# A nanobody against a bacterial zinc ribbon domain-containing protein

Target, a bacterial zinc ribbon domain-containing protein: MSTNTATCESCSMPIETGRYCEYCTDEYGALQDFDTRFAAMVSWQQRSNPGQSRAEAEAQTREFMSGMPAWRDHPALR

Starting nanobody, numbered sequentially along its chain: QVQLVESGGGVVQPGRSLRLSCAASGFTGRIALMGWYRQAPGKQRELVASIHSFLFVINYADSVKGRFTISRDNSKNTMYLQMNSLKPEDTAVYYCATTSSGNYDNELYWGQGTQVTVSS

Co-folded model of the target and the binder:
């Protein structure tokens, strides 16, 4: 069923239009590359969980991105 | 299979409050996004409020900011929407929605909806 209820294919944030949210796109509206998005999400994890090591933040970010349509087939997540 | 059951809807006068609940069952993995959407007759379903548990972000539609509060009780796998200062334009069927049927993903699973009617 068609609805106006899409979520970002990169991070699952709710969006009203397109395939990706503002956090996951560059100034031209294109999806950021994997390394850029991964680093940003790892930084987010570390700010939200200050007791978490960088290695733990990276592992959780890989697990999360592996579930996203934009990233789940990306070679870096093999 | 994931099931979501909304409750707490009803008919109230403007200015009153309601608290919606969403009980989730059948999950075998983590939930990234949980949210409330609403659909008024003849309109598209729209986001009301959401919690993103991986990104630690709570979002509200501009029309409900300051009046509605979303919360989650992880021990009961239940999400709530406290709706204060209700207005006639809040009249809609309210749906809870989540991402997840295993690991994190971005596909929404929907409840059956609960009617909220704010009569003028």
């Amino acid at each position: 069923m068609s609805t106006n209820t899409a979520t970002c294919e990169s991070c699952s944030m709710p969006i009203e239009t397109g395939r990706y949210c503002e956090y996951c796109t560059d100034e031209y509206g294109a999806l950021q590359d994997f390394d850029t998005r991964f680093a940003a999400m790892v930084s987010w994890q570390q700010r939200s969980n200050p007791g978490q090591s960088r290695a733990e933040a990276e592992a959780q970010t890989r697990e999360f991105m592996s579930g996203m349509p934009a990233w789940r087939d990306h070679p870096a997540l093999r | 299979q994931v099931q979501l059951v909304e409750s707490g809807g009803g008919v109230v006068q403007p200015g009153r409050s309601l608290r919606l609940s969403c009980a989730a069952s059948g999950f075998t993995g983590r939930i990234a996004l949980m949210g409330w959407y609403r659909q008024a007759p003849g309109k598209q379903r729209e986001l009301v409020a959401s919690i993103h548990s991986f990104l630690f972000v709570i979002n509200y539609a501009d029309s409900v900011k300051g009046r509605f509060t979303i919360s989650r009780d992880n021990s009961k796998n239940t999400m709530y929407l406290q709706m204060n200062s209700l207005k006639p334009e809040d009249t809609a069927v309210y749906y809870c929605a989540t991402t997840s049927s295993g690991n994190y993903d971005n596909e929404l699973y929907w409840g059956q909806g609960t009617q909220v009617t704010v009569s003028s």

Every statement about binding rests on a predicted interface score, and the structures too were computed rather than measured.

## CDR1 and CDR2 beside the target's Met13

The first candidate had tyrosine in place of Leu33, a CDR1 residue that lay against the target's Pro14. Computed binding went up, and the edit was kept. Tyr33 reached target Met13 as well as Pro14, and the pose shifted: framework contacts with target Thr5 and Pro14 were lost, while the binder's Arg30 met target Gln60 and Glu63. The gain may have come from the broader ring, the new pose or both.

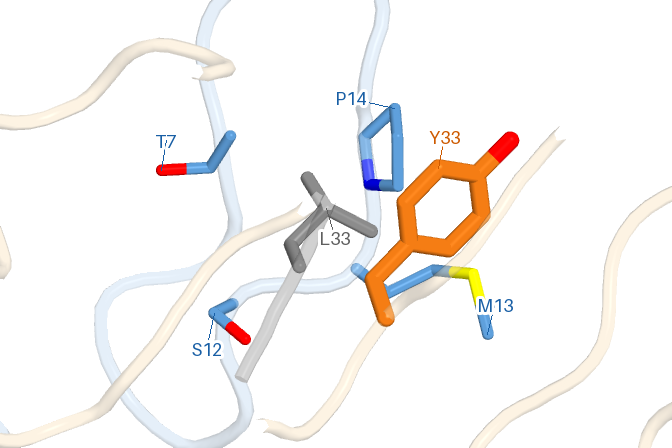
Tyrosine (orange) in place of Leu33 (gray), with target residues Ser12, Met13 and Pro14 in blue. Here and below, any dashes link polar atoms that lie close in one sampled model; the discussion ignores those that don't recur across predictions.

Next came isoleucine in place of Leu55, a CDR2 residue that touched target Cys11, Met13 and Tyr23 and hydrogen-bonded through its backbone to Trp44. This candidate was predicted to bind more tightly and became the best design so far. Ile55 had the same partners, and the binder's His52 gained contact with target Cys11. Branching nearer the backbone perhaps fitted this hydrophobic patch more closely.

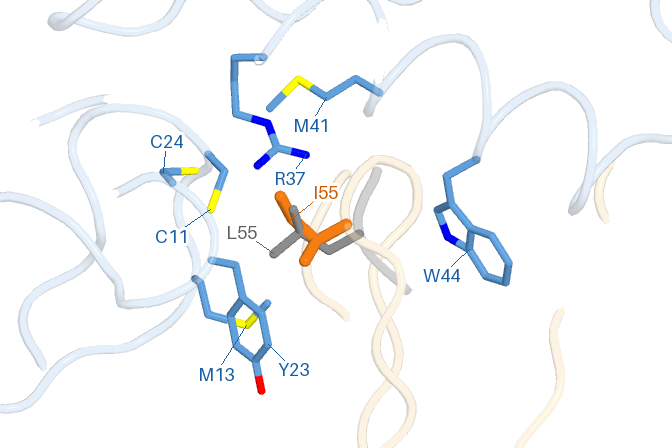
Isoleucine in place of Leu55, with target Cys11, Met13, Tyr23 and Trp44.

## CDR3 and the edge of CDR2

In CDR3, tyrosine was tried in place of Glu107, which only grazed target Thr5 and Thr7. The candidate was inferior by the score to the best design so far, so glutamate stayed. The ring likewise made little contact, and the binder's Ser101 lost target Met68 while Asn106 gained a hydrogen bond to target Thr7. These changes offered no clear explanation.

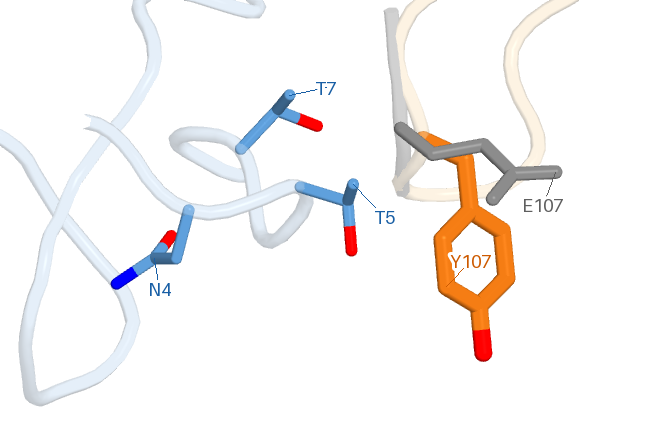
Tyrosine in place of Glu107, with target Asn4, Thr5 and Thr7.

The neighbouring Leu108 rested on target Thr5 and Pro14. With glycine in its place, computed binding went down, and the edit was dropped. Gly108 made no lasting contact with the target, which suggested that the leucine's nonpolar surface had been useful.

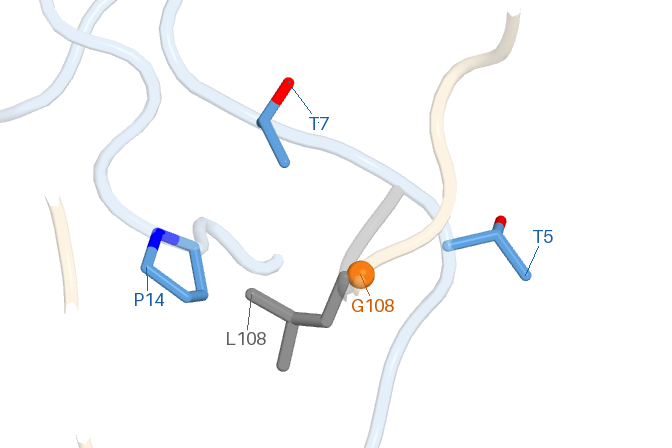
Glycine in place of Leu108, with target Thr5, Thr7 and Pro14.

Another candidate carried tryptophan in place of Phe56, a CDR2 residue lying against target Trp44 and Arg47. It was expected to be a weaker binder and was set aside. The indole touched Trp44 but not Arg47, and the binder's Leu108 lost target Thr5. The larger ring may have been harder to accommodate.

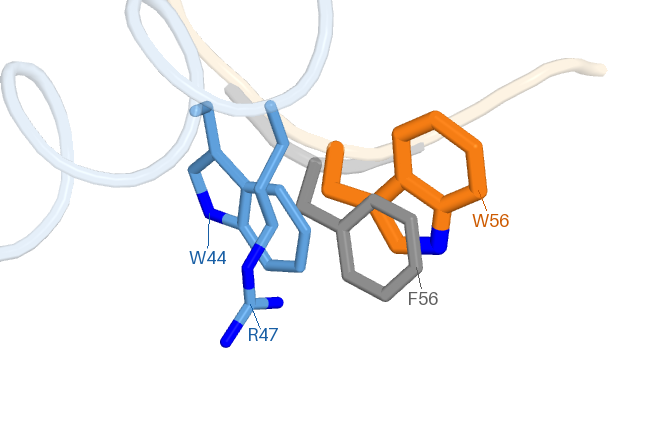
Tryptophan in place of Phe56, with target Trp44 and Arg47.

Asparagine was then put in place of Tyr104, a CDR3 residue that hydrogen-bonded to target Thr7 and touched Ser12, Met68 and Pro69. The result was predicted to bind more weakly, and tyrosine was retained. Asn104 merely brushed target Gly67 and Arg72. Although the binder's Asn106 picked up hydrogen bonds to Thr7, the short side chain at 104 apparently could not bridge the target's loops as the ring had.

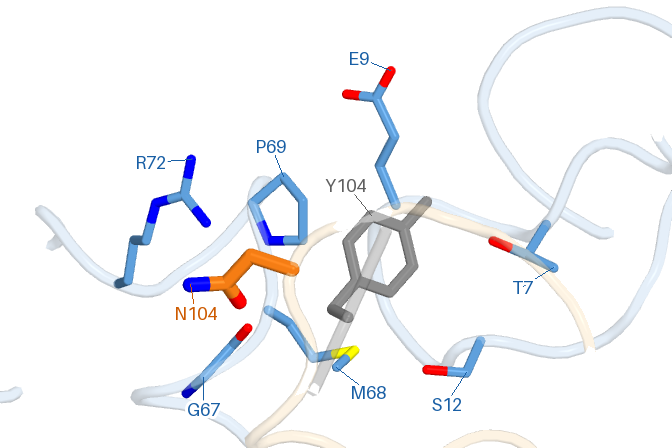
Asparagine in place of Tyr104, with target Thr7, Ser12, Gly67, Met68, Pro69 and Arg72.

## CDR2 and CDR1 around the target's helices

The binder's Phe54 sat among target Met41, Gln45, Gln60, Thr61 and Phe64. Histidine in its place proved inferior by the score and was not adopted. His54 formed a hydrogen bond to Gln45 but lost Gln60 and Thr61. The polar bond probably did not repay the reduced packing of a smaller ring.

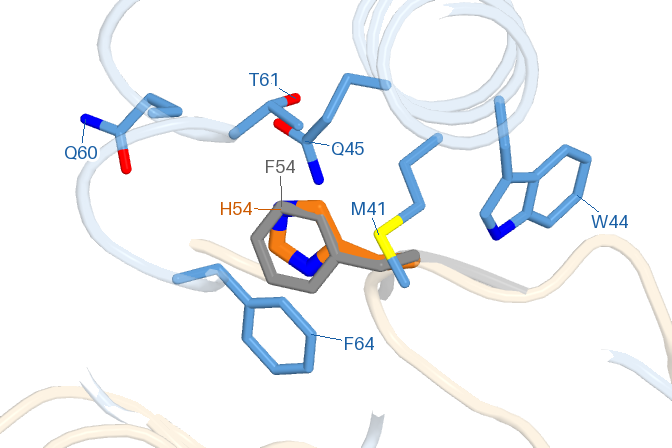
Histidine in place of Phe54, with target Met41, Gln45, Gln60, Thr61 and Phe64.

The next edit put phenylalanine in place of His52, which touched target Cys11 and Met13, hydrogen-bonded to the Cys11 backbone, and bonded through its own backbone to Trp44. Computed binding fell sharply, so histidine stayed. The complex could not be modelled with confidence, leaving no new contacts to interpret. One plausible cause is that a phenyl ring is bulkier than imidazole and cannot supply its hydrogen bond.

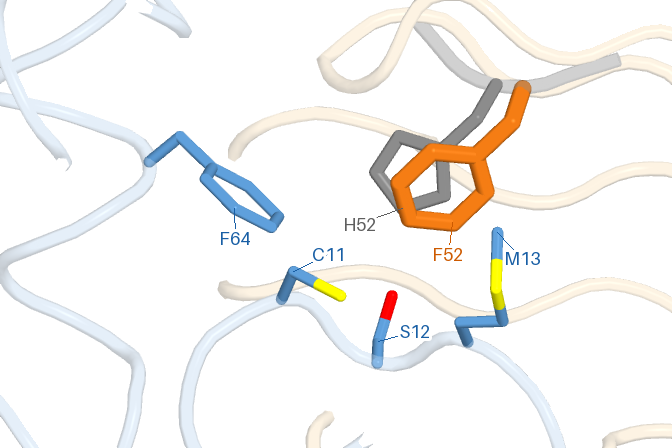
Phenylalanine in place of His52, with target Cys11, Ser12, Met13 and Phe64.

Alanine was tried in place of Ile55, whose side chain met target Cys11, Met13 and Tyr23. This candidate was expected to be a much weaker binder and was discarded. The backbone hydrogen bond to target Trp44 survived, but the side-chain contacts vanished. The binder's Val57 reached Met13, yet this seemingly could not make up for an underfilled hydrophobic site.

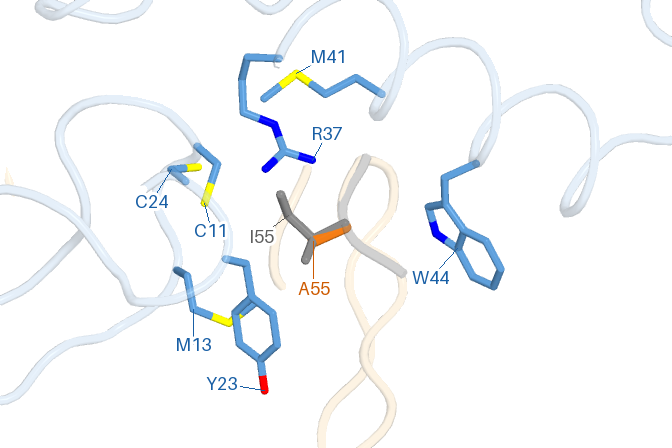
Alanine in place of Ile55, with target Cys11, Met13, Tyr23 and Trp44.

In CDR1, tryptophan went in place of Arg30, which hydrogen-bonded to target Gln60, formed a salt bridge with Glu63 and touched Phe64. Weaker binding was predicted, and arginine remained. Trp30 kept only a packing contact with Gln60. Losing the positive charge opposite Glu63 was a likely cost.

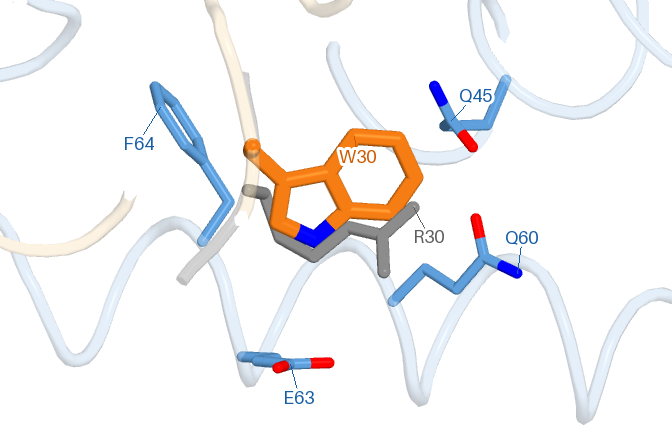
Tryptophan in place of Arg30, with target Gln60, Glu63 and Phe64.

## CDR3 along the target's N-terminal loop

A further candidate had arginine in place of Tyr104, the ring that linked target Thr7 and Ser12 with Met68 and Pro69. It was inferior by the score and was not carried forward. Arg104 found no stable partner on the target. Length and hydrogen-bond donors were apparently no substitute for a rigid aromatic ring.

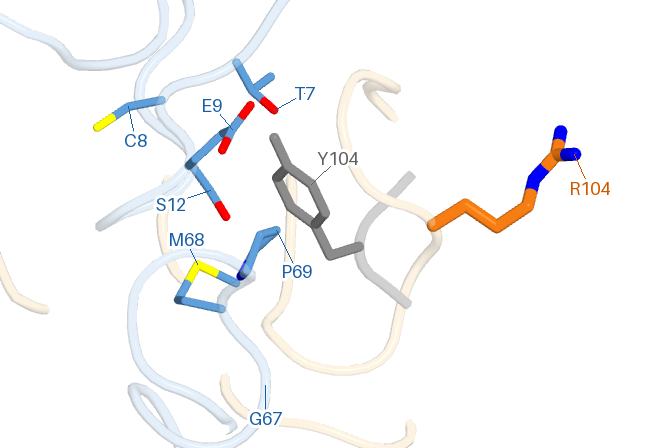
Arginine in place of Tyr104, with target Thr7, Glu9, Ser12, Met68 and Pro69.

Phenylalanine was placed at position 108, where the binder's leucine touched target Thr5 and Pro14. Computed binding declined, and leucine was kept. The ring held those partners and added Thr7, but the binder's Phe56, Tyr104 and Asn106 lost contact with target Arg47, Ser12 and Ala6, respectively. The extra bulk may have disturbed the fit elsewhere.

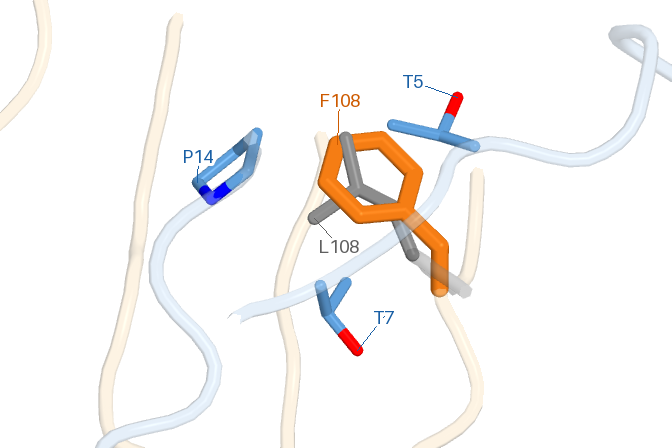
Phenylalanine in place of Leu108, with target Thr5, Thr7 and Pro14.

Serine in place of Thr99 removed a methyl group from a residue that touched and hydrogen-bonded to target Ser12. The candidate was predicted to bind more weakly and was dropped. Ser99 bonded to the Ser12 backbone instead, and the binder's Tyr104 lost contact with Ser12. The methyl group may have helped to orient the hydroxyl.

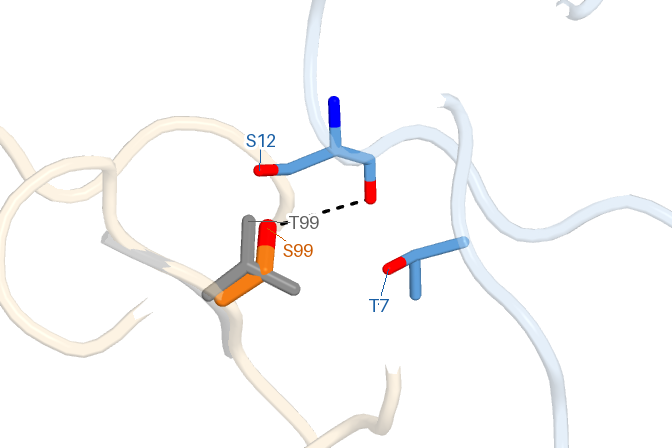
Serine in place of Thr99, with target Thr7 and Ser12.

## Aromatic positions in CDR2 and CDR3

Aspartate was tried in place of Phe56, the ring beside target Trp44 and Arg47. This candidate was superior by the score and became the best design so far. Asp56 still touched Trp44 and now formed a salt bridge with Arg47. A complementary charge probably suited this site better than either phenylalanine or tryptophan.

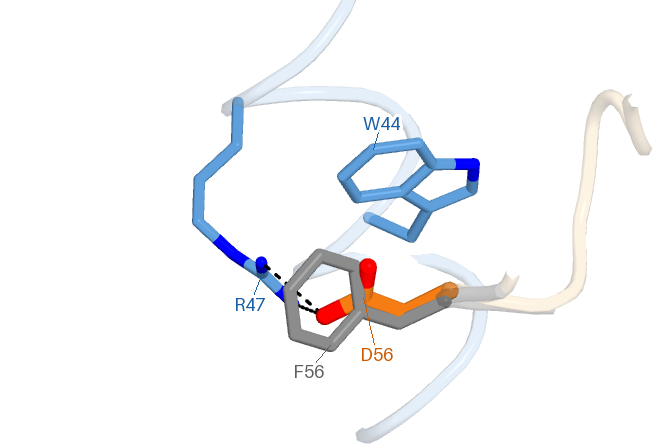
Aspartate in place of Phe56, with target Trp44 and Arg47.

On that background, leucine went in place of Phe54, which still contacted target Met41, Gln45, Gln60, Thr61 and Phe64. Computed binding dropped steeply, and phenylalanine stayed. Like histidine, leucine failed to reach Gln60 and Thr61, and the binder's Ser53 also lost its backbone hydrogen bond to target Gln45. Hydrophobicity without the reach of the phenyl ring appeared insufficient.

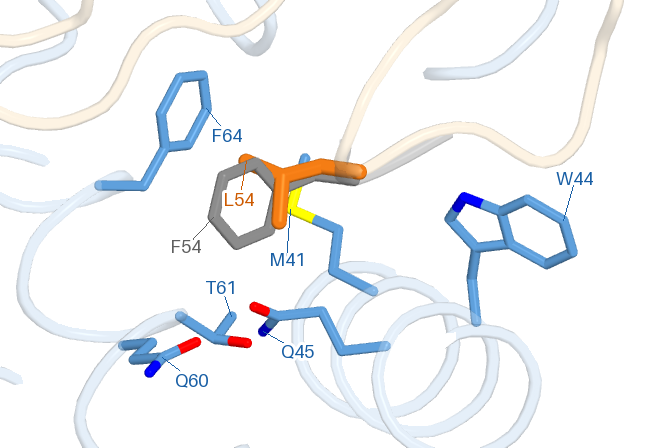
Leucine in place of Phe54, with target Met41, Gln45, Gln60, Thr61 and Phe64.

Serine was put in place of Tyr104, which by now touched target Cys8 and Glu9 as well as Thr7, Ser12, Met68 and Pro69. A weaker binder was expected, and the edit was rejected. Ser104 had no persistent target contact, and the binder's Asn106 lost its hydrogen bond to the Thr7 backbone. The hydroxyl presumably could not reach the target without the ring.

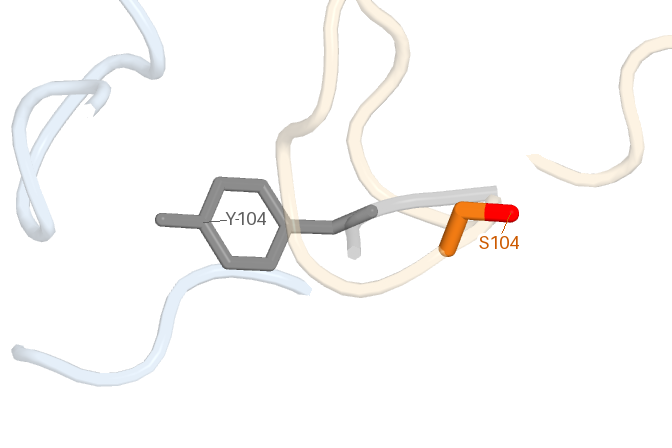
Serine in place of Tyr104, with the previous binder laid onto the new pose and no target residue near enough to be drawn.

## The whole interface

The best design overall had tyrosine in place of Leu33, isoleucine in place of Leu55 and aspartate in place of Phe56. It was predicted to bind far more tightly than the starting nanobody, and its interface was modelled with confidence.

Final sequence: QVQLVESGGGVVQPGRSLRLSCAASGFTGRIAYMGWYRQAPGKQRELVASIHSFIDVINYADSVKGRFTISRDNSKNTMYLQMNSLKPEDTAVYYCATTSSGNYDNELYWGQGTQVTVSS

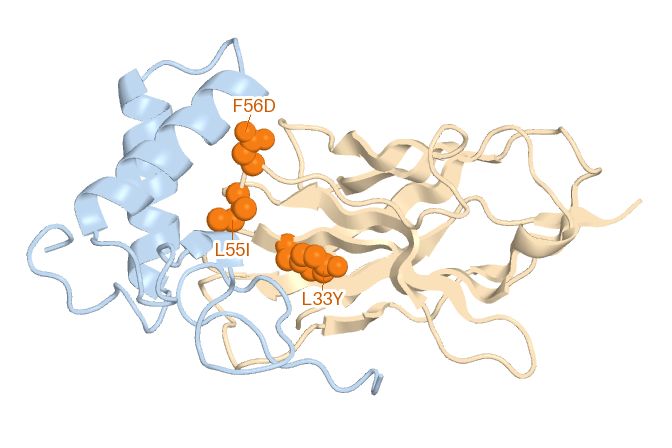
The final complex, with the target in pale blue, the binder in pale orange and the side chains that differ from the start as orange spheres.

Against this target, the predictions favored a binder anchored by CDR2: histidine at 52 to hydrogen-bond to the target's Cys11 backbone, phenylalanine at 54 to span its helices, and isoleucine at 55 to fill the patch at target Cys11, Met13 and Tyr23. Around that core they favored matched charges, with binder Arg30 opposite target Glu63 and binder Asp56 opposite target Arg47. Along the target's loops, the preferred binder residues were tyrosine at 33 and 104, threonine at 99 and a medium-sized leucine at 108.

The predictions weighed most heavily against phenylalanine at 52, leucine at 54 and alanine at 55. They also disfavored removing the ring at 104, trimming the side chain at 99 or 108, and adding aromatic bulk at 30, 56, 107 or 108.